Designing a minibinder against a Bacteroidota sensor of ECF-type sigma factor

The target is a sensor of ECF-type sigma factor from Bacteroidota: MRKIFTILCLSFYLVAQTANAQQQDTKFESLRVAFITDYVQLTPEESQKFWPVYNQYRAELKSLRKQYMASDRDDEDPGFADRKIEYAQKKLDIQKKYRPQLEQVIGAKKYSLLLSAEDKFKQELLRNIQERKK

The starting binder, our first reference, is: PSPAEIKRAAFIAEIEEYLDLAYELADDKSGNPKRYKSAKNLGHAIDDFIEAVQEDGADAEETLEEVEKKVRKVTRPLLQQ

The predicted pose of the binder on its target:
Amino acid sequence: MRKIFTILCLSFYLVAQTANAQQQDTKFESLRVAFITDYVQLTPEESQKFWPVYNQYRAELKSLRKQYMASDRDDEDPGFADRKIEYAQKKLDIQKKYRPQLEQVIGAKKYSLLLSAEDKFKQELLRNIQERKK
Amino acid sequence: PSPAEIKRAAFIAEIEEYLDLAYELADDKSGNPKRYKSAKNLGHAIDDFIEAVQEDGADAEETLEEVEKKVRKVTRPLLQQ
Repeated sequence: MRKIFTILCLSFYLVAQTANAQQQDTKFESLRVAFITDYVQLTPEESQKFWPVYNQYRAELKSLRKQYMASDRDDEDPGFADRKIEYAQKKLDIQKKYRPQLEQVIGAKKYSLLLSAEDKFKQELLRNIQERKK
Repeated sequence: PSPAEIKRAAFIAEIEEYLDLAYELADDKSGNPKRYKSAKNLGHAIDDFIEAVQEDGADAEETLEEVEKKVRKVTRPLLQQ
């Protein structure tokens, strides 16, 4: 009896740890997936092809933005202007790289809806954060 | 890895989502310039906090609540816009 409960508790704990690790970057991502899927009206077929591409796009933007913003602490740094221009160029390059791949999966009309969905999701996320207490 | 290390990694991953949001808001050009700077300053504070936790092993529960309070304070005016 006691050993069976210990094994079950350890198994539950291990499953919870694995789910926690997989969900560490997905807390807001689960909300984003649901919101974008509904707003753009992604079909199951579109979703299967869309999310791998969209997630890769967001990962590249996130990595670039983190790198730039973490270093952007002193406006008096002589390299500030060059880094700002370089960041803007790299961000645009990423957007241009992924737009045709996304449009190939969901089409131009749904791509335009995606751009709107991203803006509206930002407001939804801010609202969600205010409703979280503790 | 130990259970404590797993818990710390999960905590840092959760705080990183707030960091990503803060930097995304700092990059948003559609809003008020003062709020962009506030969001960037929040991102820097979170970035520095993550570094300190990785070096010093700060109490995860106490520090998560502090981060969430700061995020709510900085982001509340953005919702009213």

All structures and outcomes here are computed predictions, and real binding may differ.

What does Y18E/D20S/R76H do? The binder's Tyr18 rests on the target's Phe28, while Asp20 pairs with its Lys62 and Arg76 hydrogen-bonds to its Gln130. The variant ranks far lower. The model cannot place it reliably, perhaps because it loses both aromatic packing and a salt bridge.

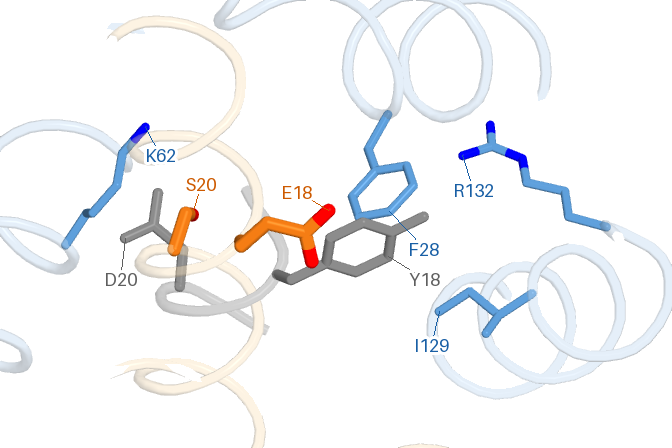
Y18E/D20S overlaid on the reference pose near target Phe28 and Lys62, with old side chains gray, new ones orange and target residues blue. Dashes in these pictures mark polar contacts in a single prediction; the text counts only contacts that most of the models share.

How does E16R/E17K/L25K fare? These positions meet the target's Lys66, Phe28, and Lys122 and Leu126, respectively. By the model, binding becomes far less likely. No clear pose emerges; the added positive charges may repel this lysine-rich surface.

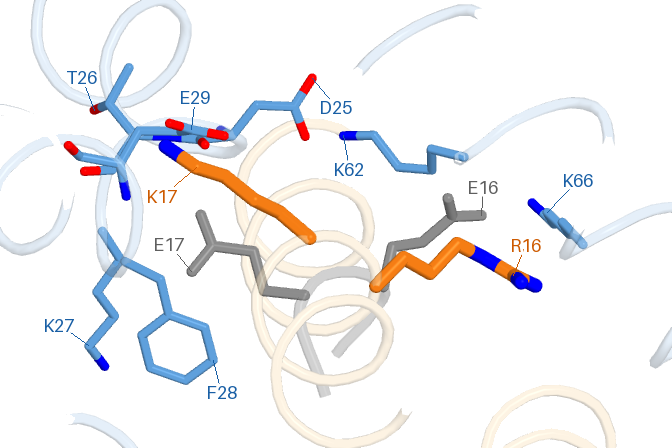
E16R/E17K overlaid on the reference pose near target Phe28 and Lys66.

And Y18S/E24D/L79H? Tyr18 lies against the target's Phe28, Glu24 against its Arg65, and Leu79 against its Leu126, Arg127 and Gln130. The ranking falls sharply. Placement is uncertain, plausibly because two hydrophobic side chains become polar.

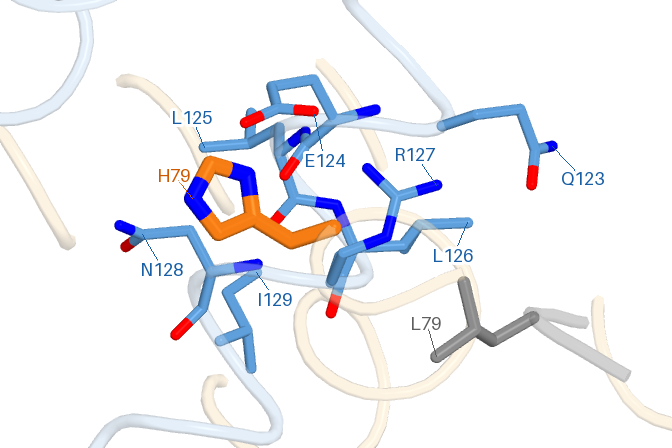
L79H overlaid on the reference pose near target Leu126 and Arg127.

What follows from L19A/Y23F/D27K? Leu19 and Tyr23 both touch the target's Lys66, and Asp27 hydrogen-bonds to its Tyr87 and pairs with its Lys91. The modelled interaction gets much weaker. No dependable complex forms, and putting lysine opposite Lys91 is one likely cause.

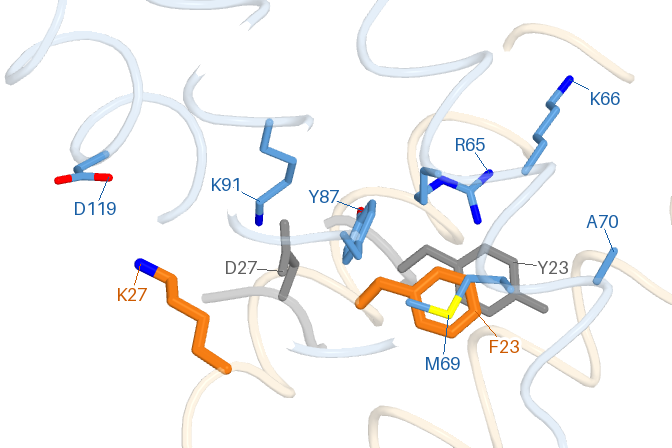
Y23F/D27K with target Arg65, Met69, Tyr87 and Lys91.

What about A10T/A13E/D27A? Ala10 has no steady partner, Ala13 touches the target's Gln24, and Asp27 holds its Tyr87 and Lys91. This design ranks far lower. Its position is unresolved; alanine cannot make Asp27's polar bonds, though the other mutations may contribute.

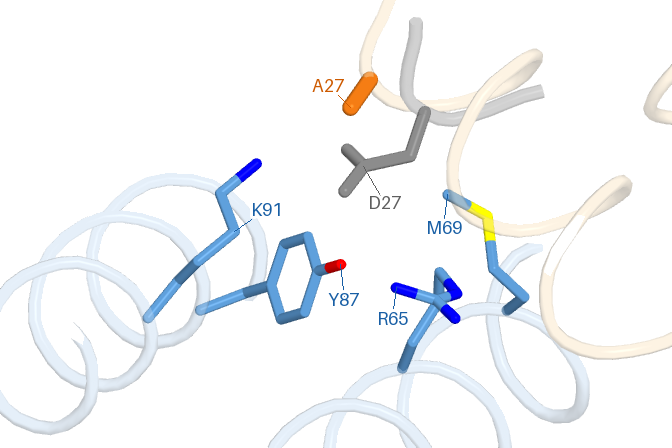
D27A overlaid on the reference pose near target Tyr87 and Lys91.

Where does K40E/R76M/L78R lead? Lys40 pairs with the target's Asp72, Arg76 bonds to its Gln130, and Leu78 grazes its Gln123 and Leu126. Predicted binding becomes much less likely. The model settles on no pose, possibly because Glu40 would repel Asp72.

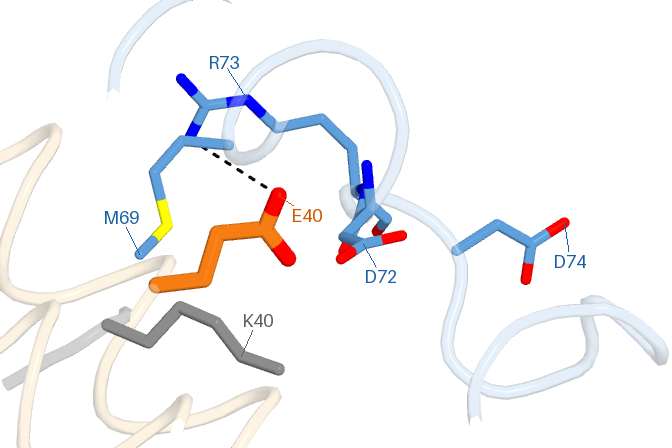
K40E with target Met69, Asp72 and Arg73.

What comes of A4E/E17A/Q80Y? Only Glu17 has a steady partner, the target's Phe28. The variant ranks higher and becomes the reference. Ala17 still touches Phe28, and the binder's Asp27 and Lys29 gain salt bridges to the target's Arg65 and Asp119, while those from Glu16 and Asp28 disappear. Alanine may suit the aromatic ring better than a charge, but its effect is not isolated.

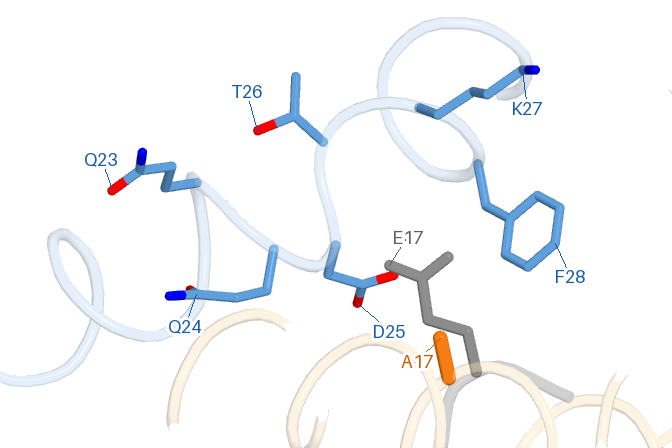
E17A with target Thr26, Lys27 and Phe28.

How does the model treat A9V/A26S/R76N? Ala9 brushes the target's Gln24, Ala26 sits against its Met69, and Arg76 bonds to its Gln130. The modelled interaction weakens greatly. With no trustworthy pose the cause is unclear, though asparagine may be too short to stand in for arginine.

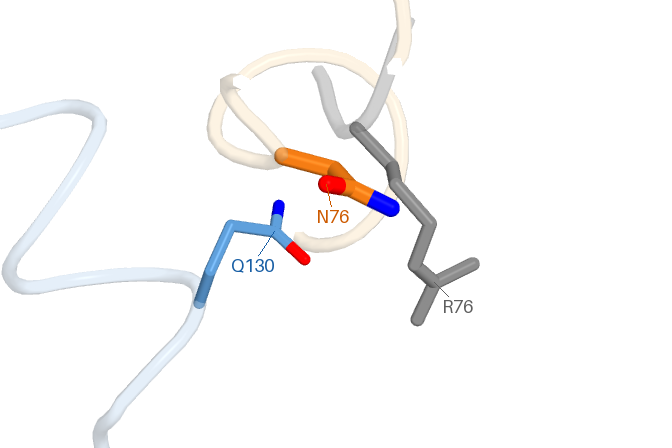
R76N overlaid on the reference pose near target Gln130.

What happens with E14P/Y23I/E24M? Glu14 skims the target's Gln24, Tyr23 lies across its Arg65, Lys66 and Met69, and Glu24 pairs with its Arg32. The design ranks far lower. It docks elsewhere, with Met24 on the target's Ile7 and Ile23 lacking a steady partner. Proline probably disturbs the first helix just as two contacts with the original site are altered.

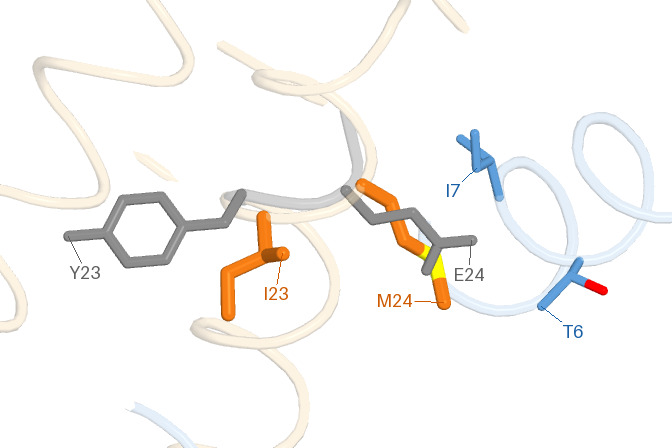
E24M/Y23I near target Thr6 and Ile7, with the old binder overlaid on the new pose.

And if the mutations are E24R/K40V/L79V? Glu24 pairs with the target's Arg32, Lys40 with its Asp72 and Asp75, and Leu79 touches its Leu126 and Gln130. The model finds this variant far less likely to bind. It yields no reliable arrangement, presumably because charge matching is lost at both 24 and 40.

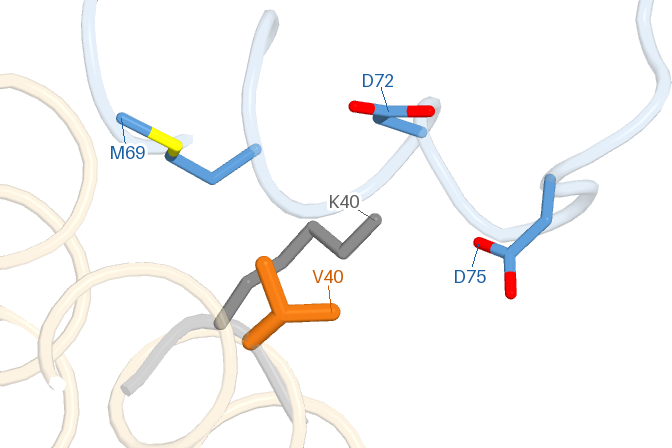
K40V overlaid on the reference pose near target Asp72 and Asp75.

What does I6K/A13L/L19F bring? Ile6 grazes the target's Gln23, Ala13 touches its Gln24, and Leu19 leans on its Lys66. The ranking drops steeply. Docking is uncertain; the bulkier side chains may fit poorly, but the contacts do not settle this.

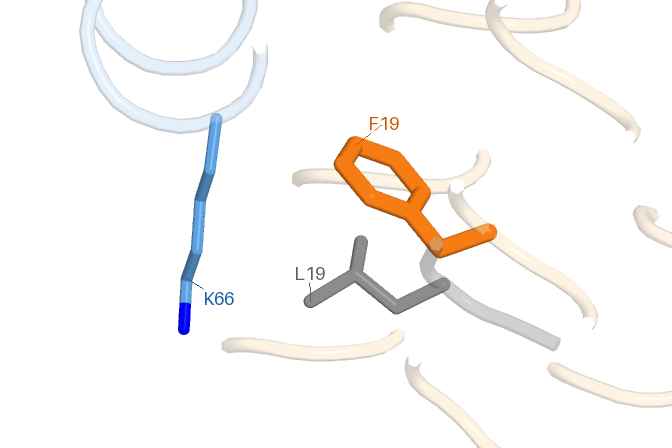
L19F overlaid on the reference pose near target Lys66.

How does P3K/L19E/D47E compare? Pro3 has no steady partner, Leu19 leans on the target's Lys66, and Asp47 only just reaches its Ala70 and Arg73. The modelled interaction gets stronger, making this the reference. Glu19 forms a salt bridge with Lys66 and Glu47 with Arg73, although the bridges gained with the previous reference vanish. Acids long enough to reach this basic patch are the likely benefit.

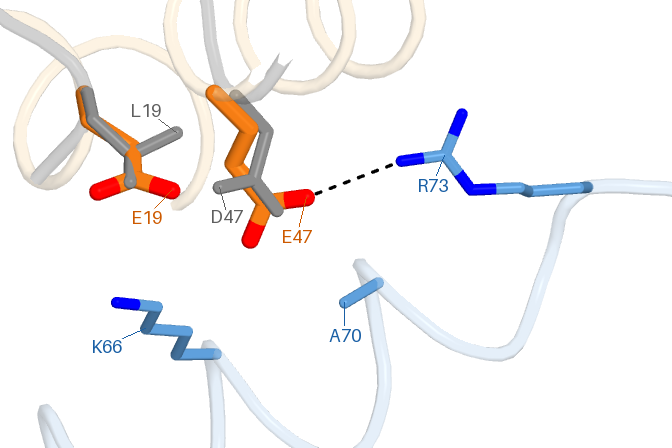
L19E/D47E with target Lys66, Ala70 and Arg73.

What is the effect of E16D/A45D/R76K? Glu16 and Ala45 have no steady partners in the reference, and Arg76 rests on the target's Gln130. The ranking is essentially unchanged, so the reference stays. Asp16 pairs with the target's Lys62 and Lys76 keeps the Gln130 contact, suggesting that lysine can replace arginine.

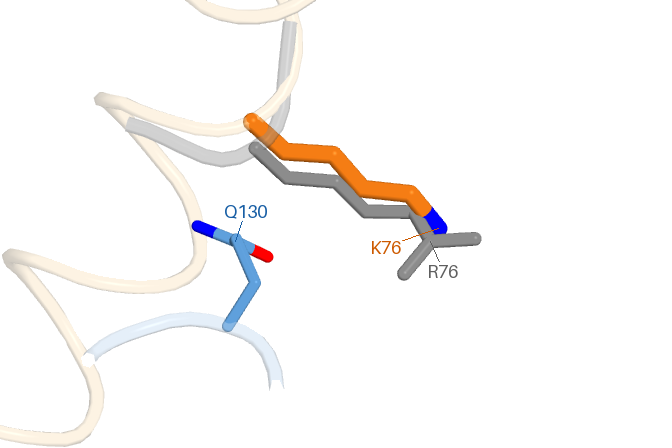
R76K with target Gln130.

What about E14K/K40E/R76E? Glu14 hydrogen-bonds to the backbone of the target's Lys27, Lys40 pairs with its Asp72, and Arg76 touches its Gln130. Binding is much less likely, by the model. The pose shifts, Lys14 loses the backbone bond, and Glu76 scarcely reaches Gln130. Glu40 sits close to Asp72, probably turning attraction into repulsion.

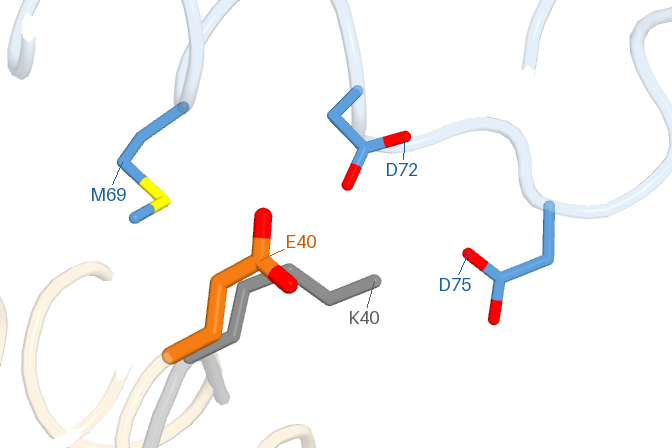
K40E with target Met69, Asp72 and Asp75.

How does A26V/E47Q/L79A turn out? Ala26 touches the target's Met69, Glu47 pairs with its Arg73, and Leu79 covers its Leu126, Arg127 and Gln130. The variant ranks lower. Val26 keeps its contact, but neutral Gln47 loses the salt bridge and Ala79 no longer reaches Gln130. Either loss could explain the decline.

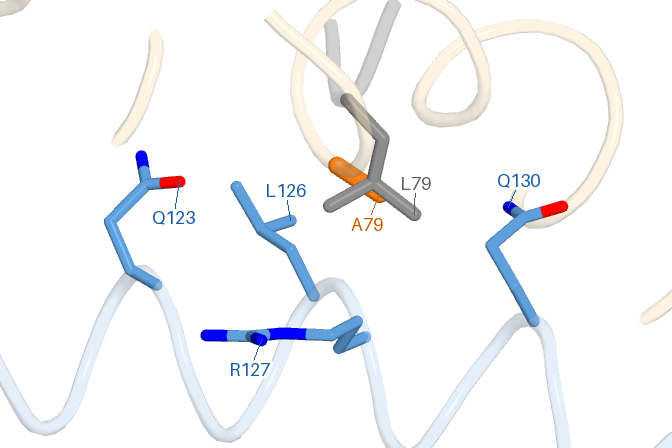
L79A with target Leu126, Arg127 and Gln130.

What results from L21M/D27E/L78R? Leu21 nestles against the target's Phe28 and Leu125, Asp27 holds its Tyr87 and Lys91, and Leu78 brushes its Leu126. The modelled interaction is far weaker. Met21 and Glu27 keep those partners, but Arg78 meets the target's Asn128, the pose shifts, and the binder's Glu19 and Asp28 lose their salt bridges. Longer side chains may be pushing the binder out of position.

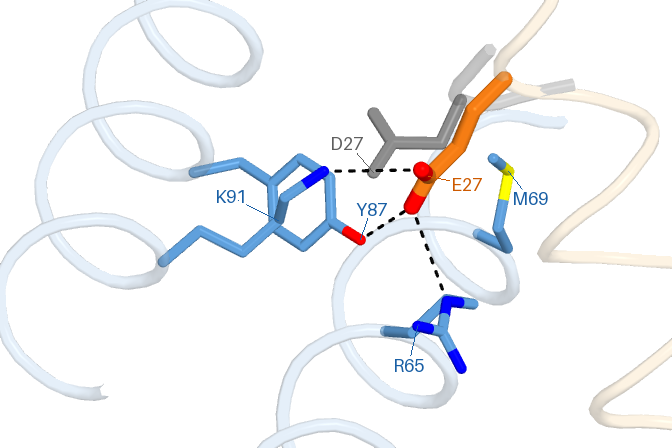
D27E with target Arg65, Tyr87 and Lys91.

What does A17G/F49A/T75I do? Ala17 touches the target's Thr26 and Phe28, Phe49 has no steady partner, and Thr75 touches its Leu126 and hydrogen-bonds to its Gln130. The design ranks about level with the reference, which is kept. Gly17 makes little contact, while Ile75 moves onto the target's Ile129, perhaps offsetting the lost hydrogen bond.

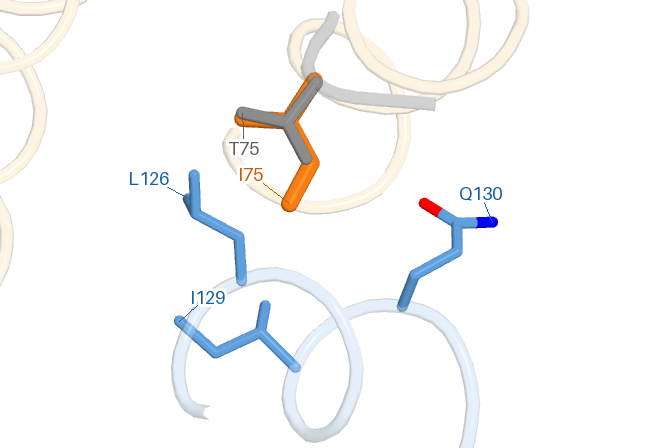
T75I with target Leu126, Ile129 and Gln130.

And D20E/L21V/D27L? Asp20 lies against the target's Lys62, Leu21 against its Phe28 and Leu125, and Asp27 bonds to its Tyr87 and Lys91. Predicted binding becomes far less likely. In a shifted pose, Glu20 pairs with the target's Arg32, Arg58 and Lys122, and Val21 moves to its Lys122 and Leu126. Leu27 retains packing but no polar bonds, a loss the new bridges apparently cannot repay.

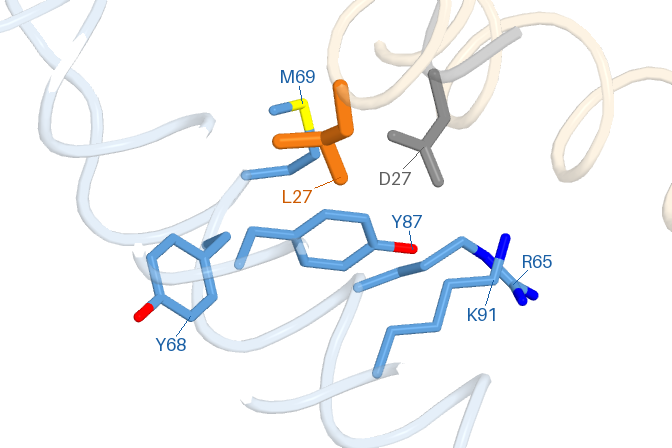
D27L with target Arg65, Tyr68, Tyr87 and Lys91.

Where does A39L/F49L/R76K leave the design? Ala39 and Phe49 have no steady partners, and Arg76 rests on the target's Gln130. It ranks higher and becomes the reference. Lys76 keeps that contact, and the binder's Glu24, Glu47 and Leu78 gain contacts with the target's Arg58, Lys66 and Leu126, respectively. Neither new leucine steadily touches the target, so they may act by adjusting the binder's own helices.

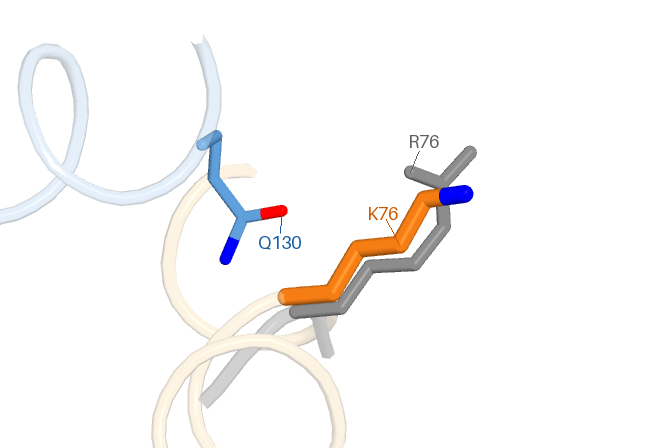
R76K with target Gln130.

This last reference is the best design overall, carries P3K/A4E/E17A/L19E/A39L/D47E/F49L/R76K/Q80Y, and ranks far higher than the start: PSKEEIKRAAFIAEIEAYEDLAYELADDKSGNPKRYKSLKNLGHAIEDLIEAVQEDGADAEETLEEVEKKVRKVTKPLLYQ

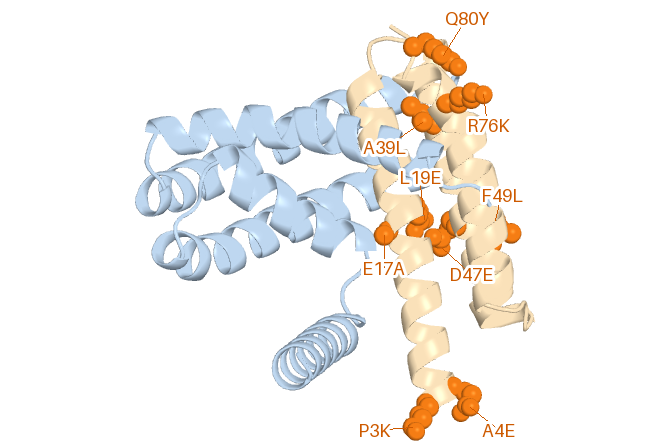
The final complex, with the target pale blue, the binder pale orange and side chains that differ from the start as orange spheres.

What, then, does this target want? Because mutations always came in groups, each preference is an inference. The predictions favor acids facing the target's basic side chains: Glu19 and Glu47 at Lys66, Asp20 at Arg65, Glu24 at Arg58 and Lys122, and Asp27 at Tyr87 and Lys91. The target's Asp72 and Asp75 call for the opposite charge, supplied by Lys40.

They also favor hydrophobic packing, with a small residue at 17 plus Tyr18 and Leu21 on the target's Phe28, Tyr23 on its Met69, and Leu25 and Leu79 on its Leu126. Position 76 does best with lysine or arginine beside the target's Gln130.

By the model, the things to avoid are like charges facing each other, proline within the first helix, polar replacements for Tyr18 or the interface leucines at 25, 78 and 79, and replacing Asp27, where even glutamate appears only in a much lower-ranked design.